Student: How does an antibody grip a surface that puts a cluster of lysines and arginines beside a helix offering little but glycine, serine and alanine? That is the problem posed by this site on a ribosome-associated protein from Allisonella.

The target sequence, possibly one domain of the protein, is: MKQWTIRGEYIQLDQLLKKYDVISSGGQIGSYLAENEVTLNGTPVHEKRKKIRPGDTLRLSGEDIQILGED

The starting antibody Fv is: VH: QVKLQQSGAEFVKAGASVKLSCKTSGYNVLDLYVHWVKQSPGQGLEWIGEIDMENGKTNYNQKFKGKATLTVDKSSSTAYMHLNSLTSEDSAVYYCTSLDDPTPSWGQGTTVTVSS VL: DIELTQSPLSLPVSLGDQASISCTSSQSLLDDDGYGDLHWYLQKPGQSPKLLIYTVSYRASGVPDRFSGSGSGTDFTLKISRVEAADLGIYFCSQDNDKRVTFGGGTKLEIK

Backbone model:
């Protein structure tokens, strides 16, 4: 399972996807979510600024990603 | 689906203050940013600001700093907007809305009428 | 701040006509891939605004395919291929960047 790390209590979905080069700019998040399945802990996500926290499992277009804290 | 229920109409005198409420209900409401929008007579929409329902952090349109104060009561899932020093220019319909959702919910609007 | 200018202010049409509404931003909303955070709302008489088109060209749930959005950079267009009575009202464009939301001035779609 792929692992991504975040600082602090949470990161917003658009910032996370930009951080890991899934999208190249914030303007792409709307089209990305319209064209790709995203789930957070098994629940579909459509919000651009959805809070993602350490311990979450993010699924992007069939790939599971474990979210970890940097500590 | 998130639902937003706003408080009733306000009829107030110039110089007074008013506090408008926006009760949120539905799934994951504490993950919301609640936005406030002013609709002036004749159709104009102005964004006032937003508040994070979880931690109360705010972001204001500079035009409304000093006029509007956004707060949240996390335990009741209710956002508030306080408008001070009212003038006739503040007479408008005020909406709360969840603009970050691709299917945003809008409150029904609260009409504020300021008399001299 | 990013200003959005809509034209026309009022658009009288006959039912069945094609309608076209313009929104021009004071700054580019799009990056290199041609997408931006420009949205379209419809406010019917006595109702709250409702999202019609998000991210330039994507229809919100339940929006008929006779509505289409297009544009890039600073110039954006909403088209209605065949106007129905249910489409009458005021159309607003909006933008949301990482700091501020702004709205266009509105375009009233009304019967001739």

Tutor: It has to satisfy the charges and cover the helix at once. Binding here is predicted by computer, so neither the structures nor the outcomes are measurements. Numbering runs sequentially along each chain, without an antibody scheme.

At the start, heavy Asp31 pairs with target Lys50, heavy Glu50 and Asp100 with Arg49, heavy Asp52 with Lys51, and heavy Glu54 with Lys51 and Arg53. Light Asp37 and Asp96 pair with target Lys48, while light Tyr54, Thr55 and Tyr58 lie along the helix. Each step is compared with the baseline, the best design so far.

Student: What does heavy D52Q do?

Tutor: It is predicted to diminish binding sharply. Asp52, in CDR-H2, forms a salt bridge with target Lys51, and with glutamine the complex has no reliable pose. Glutamine can hydrogen bond but is longer and uncharged, so a compact acid probably matters here.

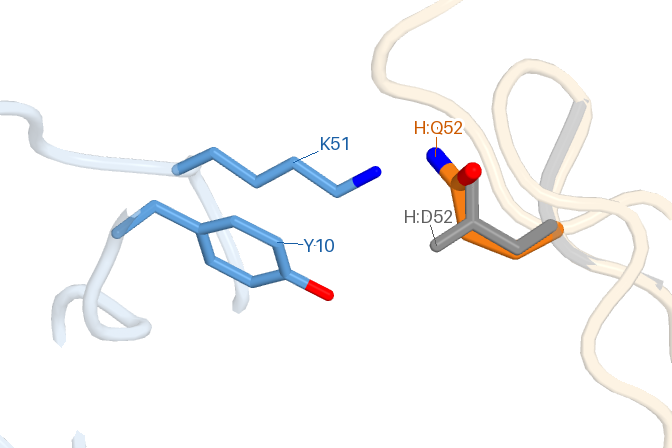
Heavy D52Q overlaid on the baseline pose near target Tyr10 and Lys51, with the old side chain gray, the new one orange and target residues blue. Throughout, dashed lines are the polar contacts of just the one model drawn; the discussion ignores those that don't recur across predictions.

Student: And light Y58V?

Tutor: The predicted effect is negative. This CDR-L2 tyrosine rests on target Ser31, Ala34 and Glu35 and hydrogen bonds to Glu35. Valine leaves the pose uncertain, perhaps because it is too short to span that stretch of helix.

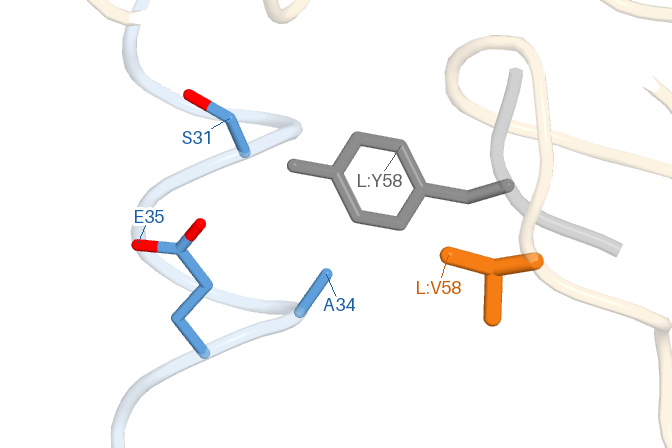
Light Y58V beside target Ser31, Ala34 and Glu35.

Student: Suppose light D37W and light T55N come together.

Tutor: The predicted effect is strongly negative. Asp37 in CDR-L1 pairs with target Lys48, and Thr55 in CDR-L2 sits against target Gly30. The variant has no dependable pose. Trading an acid for a bulky ring could explain that, but either replacement may be responsible.

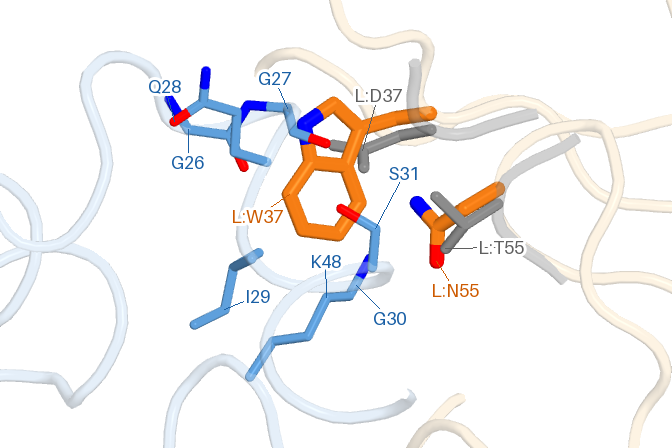
Light T55N and D37W overlaid on the baseline pose, with target Gly26 through Ser31 and Lys48.

Student: What about light D33Y?

Tutor: It is predicted to diminish binding greatly, with no settled pose. Asp33 in CDR-L1 has no steady target contact in the baseline, so the contacts don't explain this. Its charge or its influence on loop shape may matter.

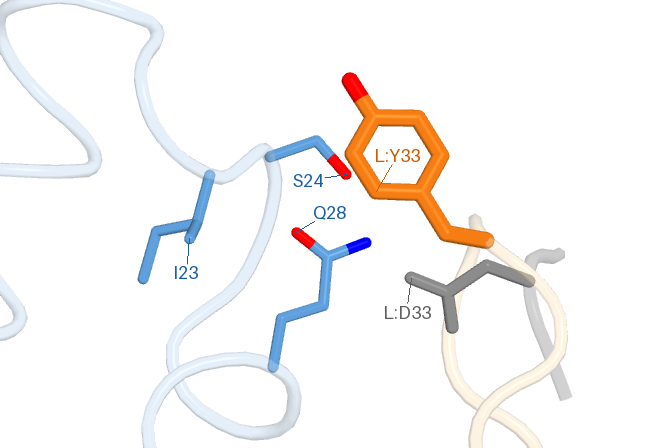
Light D33Y near target Ile23, Ser24 and Gln28.

Student: How does light Y35N fare in the same loop?

Tutor: Predicted binding is essentially unchanged. Tyr35 only grazes target Gly27, and asparagine brushes Gly27 and Ser31. The ring seems to contribute little in this pose, and the baseline stays.

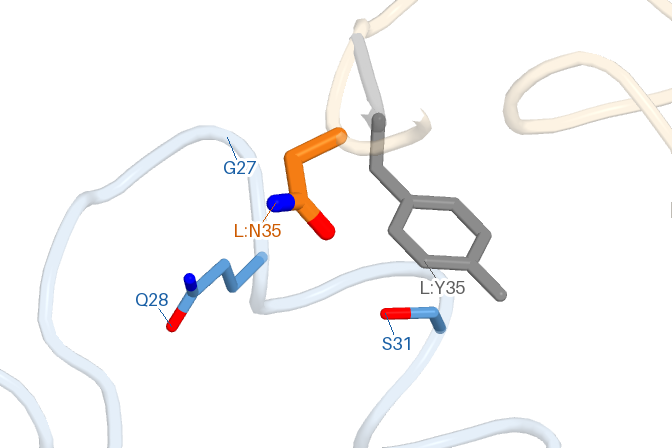
Light Y35N near target Gly27, Gln28 and Ser31.

Student: What happens with heavy N28R plus heavy Y33T?

Tutor: The pair is predicted to diminish binding severely. In CDR-H1, Asn28 just reaches target Lys50, while Tyr33 hydrogen bonds to target Gln12 and lies against Arg49. No convincing pose remains. Arginine brings positive charge toward a basic patch and threonine removes the ring, but this step cannot separate the two.

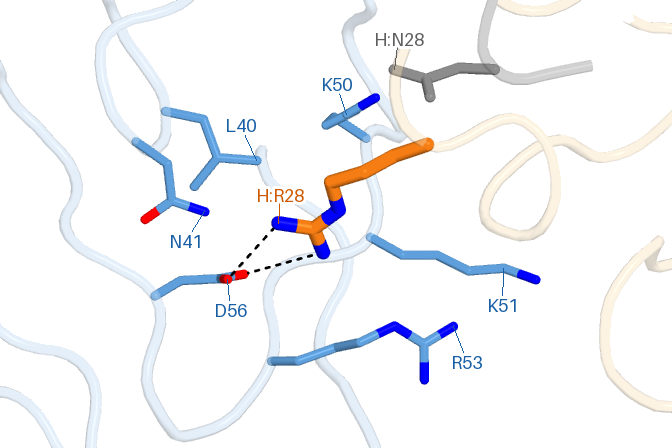
Heavy N28R with nearby target residues, including Lys50, Lys51, Arg53 and Asp56.

Student: And light Y54W?

Tutor: The predicted effect is neutral. This framework tyrosine leans on target Ala34. Tryptophan covers Gly30 as well, and light Tyr35 settles against target Gly27 and Gln28. There appears to be room for a larger ring, but the added contact brings no clear gain, so tyrosine stays.

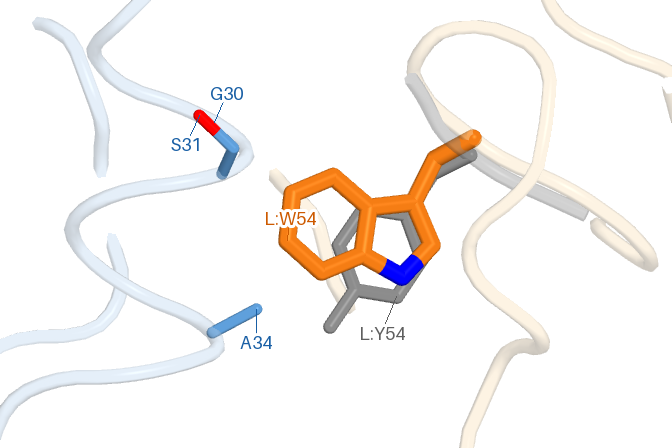
Light Y54W beside target Gly30, Ser31 and Ala34.

Student: What of light D37I with light Y58N?

Tutor: Their predicted effect is strongly negative, and the pose becomes unreliable. Isoleucine cannot make Asp37's salt bridge to target Lys48, and asparagine lacks the ring that covers target Ser31, Ala34 and Glu35. Both losses could contribute.

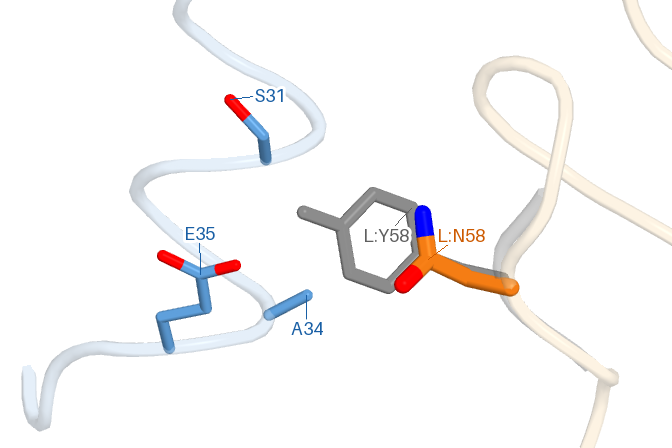
Light Y58N overlaid on the baseline pose beside target Ser31, Ala34 and Glu35.

Student: What does light Y54V give?

Tutor: A large negative predicted effect. Tyrosine's contact with target Ala34 gives way to an uncertain pose. Since tryptophan is tolerated, this position likely needs a large side chain, perhaps an aromatic one, to reach the helix.

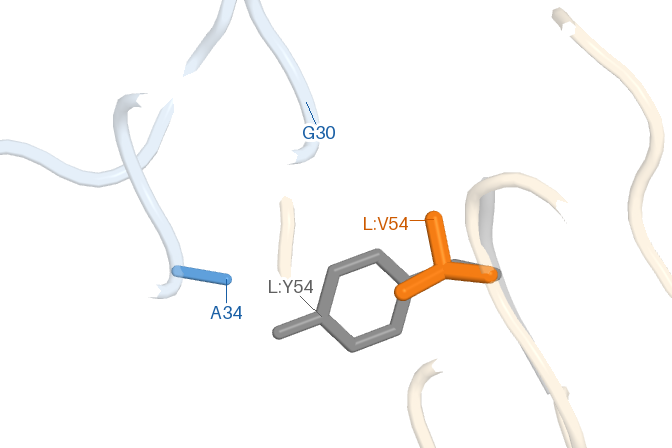
Light Y54V overlaid on the baseline pose near target Gly30 and Ala34.

Student: And light Y58N on its own?

Tutor: It is predicted to diminish binding, though less than when paired with D37I. Again no clear pose replaces the packing on target Ser31, Ala34 and Glu35. Polar asparagine and nonpolar valine both fall short, which points to the missing ring. The comparison also suggests that D37I adds a cost of its own.

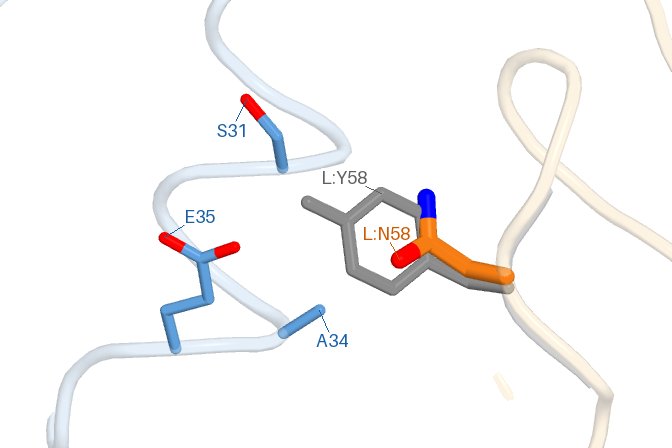
Light Y58N as a single replacement, overlaid on the baseline pose with target Ser31, Ala34 and Glu35.

Student: How about heavy Y33L?

Tutor: The predicted effect is heavily negative, with no trustworthy pose. Leucine is hydrophobic, but offers neither a hydroxyl for target Gln12 nor a flat face for Arg49. Aromatic rings often pack well against arginine, so either feature could matter.

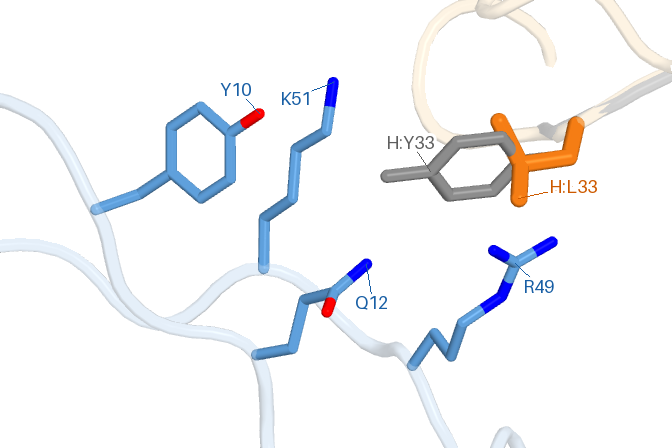
Heavy Y33L overlaid on the baseline pose among target Tyr10, Gln12, Arg49 and Lys51.

Student: What if heavy H35V accompanies light Y58F?

Tutor: Predicted binding stays about level, and neither is kept. His35 in CDR-H1 has only a glancing contact with target Arg49, and valine has no steady one. Phe58 keeps the packing on target Ser31, Ala34 and Glu35 without the hydrogen bond. Unless the two replacements offset each other, the ring matters more than its hydroxyl.

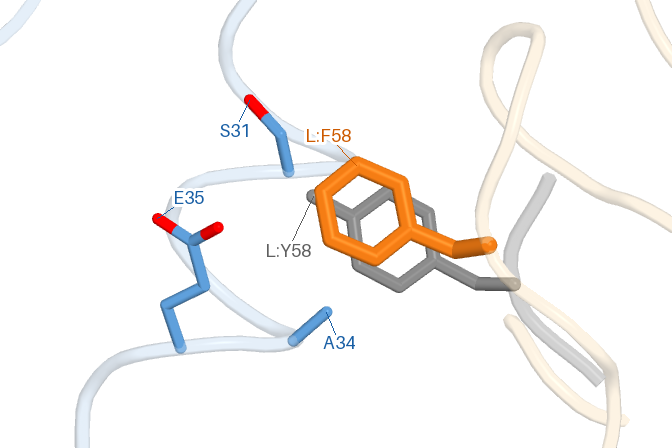
Light Y58F beside target Ser31, Ala34 and Glu35.

Student: What does light G34N do?

Tutor: It is predicted to boost binding and enters the baseline. Neither glycine nor asparagine at this CDR-L1 position contacts the target steadily, but neighboring light Tyr35 now packs against target Gly27. The benefit may be indirect, with a less flexible residue helping to position the loop.

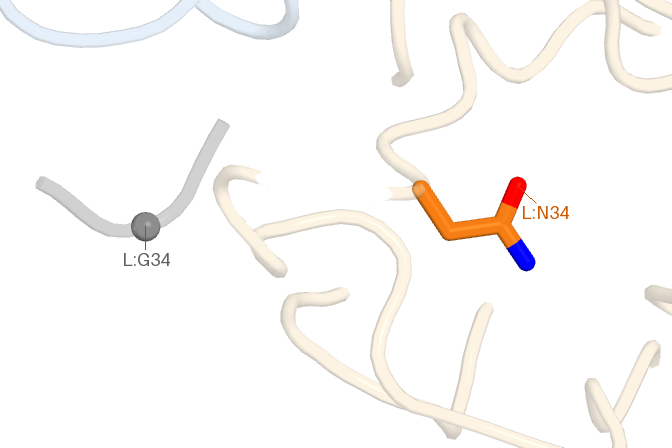
Light G34N, with the earlier binder overlaid on the new pose and no target residue close enough to draw.

Student: And heavy Y33D together with light Y35R?

Tutor: They are predicted to diminish binding drastically, leaving no well-defined pose. Heavy Tyr33 serves target Gln12 and Arg49, and light Tyr35 now lies on target Gly26 and Gly27. An acid near Arg49 sounds attractive, but the leucine result suggests that losing heavy Tyr33 could be enough to explain this. The arginine's share is unknown.

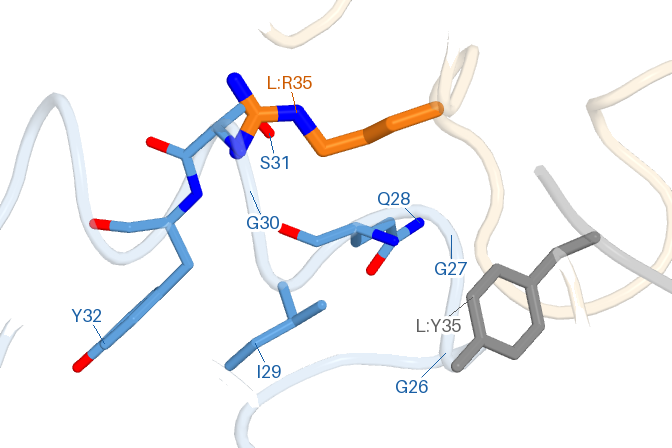
Light Y35R overlaid on the baseline pose beside target Gly26 through Tyr32.

Student: How does light T55R turn out?

Tutor: Its predicted effect is strongly negative. Thr55 fits against target Gly30 and Ser31, and with arginine the pose is no longer dependable. A long cationic side chain may crowd the helix or be repelled by nearby target Lys48.

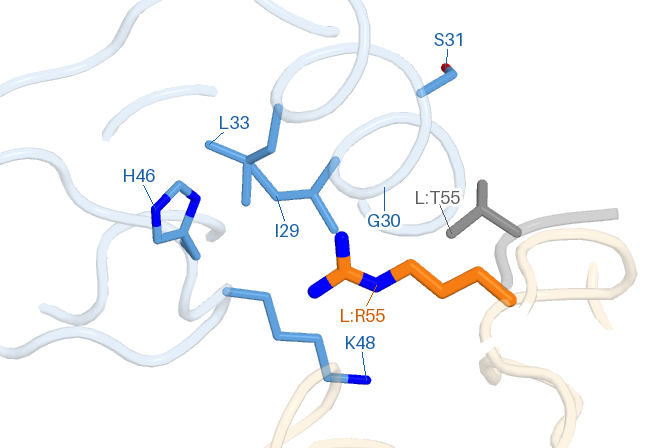
Light T55R among target residues including Gly30, Ser31, His46 and Lys48.

Student: What about light K99Y?

Tutor: The predicted effect is positive, and it joins G34N in the baseline. Lys99 in CDR-L3 has no steady partner, whereas tyrosine hydrogen bonds to target Gln12 and Asp14 and packs against Asp14 and Arg49. Removing a positive charge near Arg49 may help too. CDR-L1 also adjusts: light Asn34 gains backbone-to-backbone hydrogen bonds with target Gly26 and Gly27, and light Tyr35 trades contact with target Gly27 for Asp14.

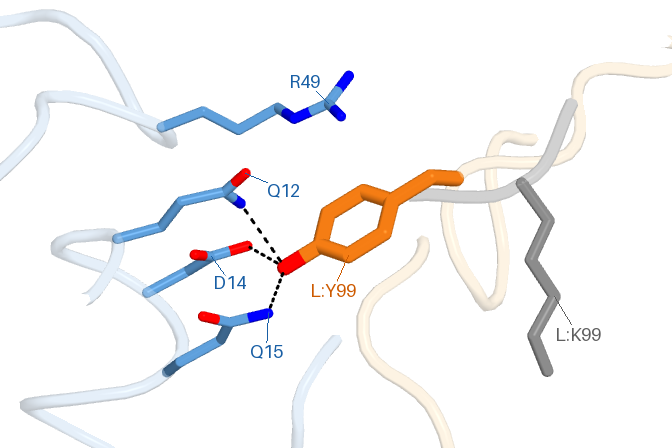
Light K99Y with target Gln12, Asp14, Gln15 and Arg49.

Student: And heavy D101T with light D31E?

Tutor: Together they are predicted to boost binding, and both are kept. Heavy Asp101 in CDR-H3 has no steady contact in the baseline, and threonine skims target His46. Light residue 31, in CDR-L1, grazes target Ser25 before and after. Elsewhere, light Tyr35 gains a hydrogen bond with target Lys48 involving the backbone, while heavy Asp100 loses its salt bridge to target Arg49.

Asp101 lies near target Glu47 in the starting design, so relief of repulsion is conceivable. Still, the contacts give no clear explanation, and neither replacement can be credited alone.

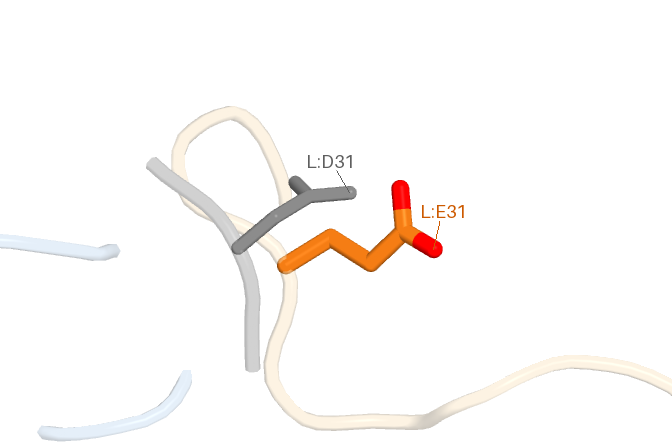
Light D31E, with no target residue close enough to draw.

Student: Which design is best overall?

Tutor: The one carrying light G34N, K99Y and D31E with heavy D101T. It is predicted to bind far better than the start, and its modelled interface is confident.

Its sequence is: VH: QVKLQQSGAEFVKAGASVKLSCKTSGYNVLDLYVHWVKQSPGQGLEWIGEIDMENGKTNYNQKFKGKATLTVDKSSSTAYMHLNSLTSEDSAVYYCTSLDTPTPSWGQGTTVTVSS VL: DIELTQSPLSLPVSLGDQASISCTSSQSLLEDDNYGDLHWYLQKPGQSPKLLIYTVSYRASGVPDRFSGSGSGTDFTLKISRVEAADLGIYFCSQDNDYRVTFGGGTKLEIK

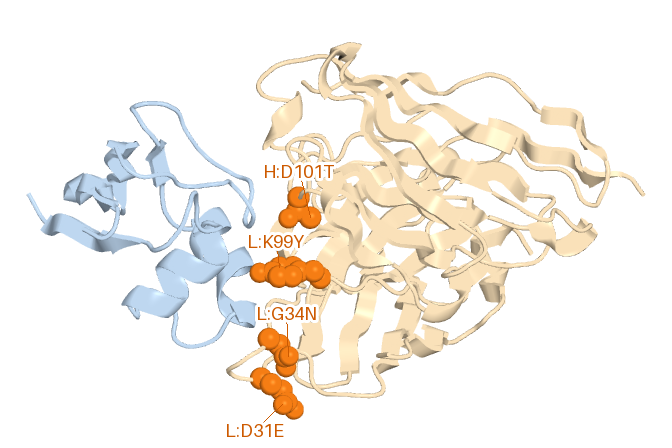
The whole final complex, with the target pale blue, the binder pale orange and side chains that differ from the start as orange spheres.

Student: So what does this target want from a binder?

Tutor: The predictions favor acids facing its basic loop. Heavy Asp31, Glu50, Asp52 and Glu54 and light Asp96 meet target Lys48 through Lys51 and Arg53, though only Asp52 among them is tested directly. Light Asp33 ends up paired with target Lys18 and looks worth keeping. So does light Asp37, more tentatively, since its salt bridge is absent from the final interface.

They also favor tyrosines at heavy 33 and light 99, where a ring can meet target Arg49 and hydrogen bond to Gln12. Along the helix, they favor aromatics at light 54 and 58, with a small residue such as threonine at light 55. Asparagine is preferred to glycine at light 34, beside a Tyr35 that comes to lie on target Asp14, Gln15, Lys18 and Gly26.

The changes to avoid, by these predictions, are shrinking the rings at heavy 33, light 54 or light 58, swapping heavy Asp52 for a neutral amide, and putting a bulky ring at light 33 or a long positive side chain at light 55.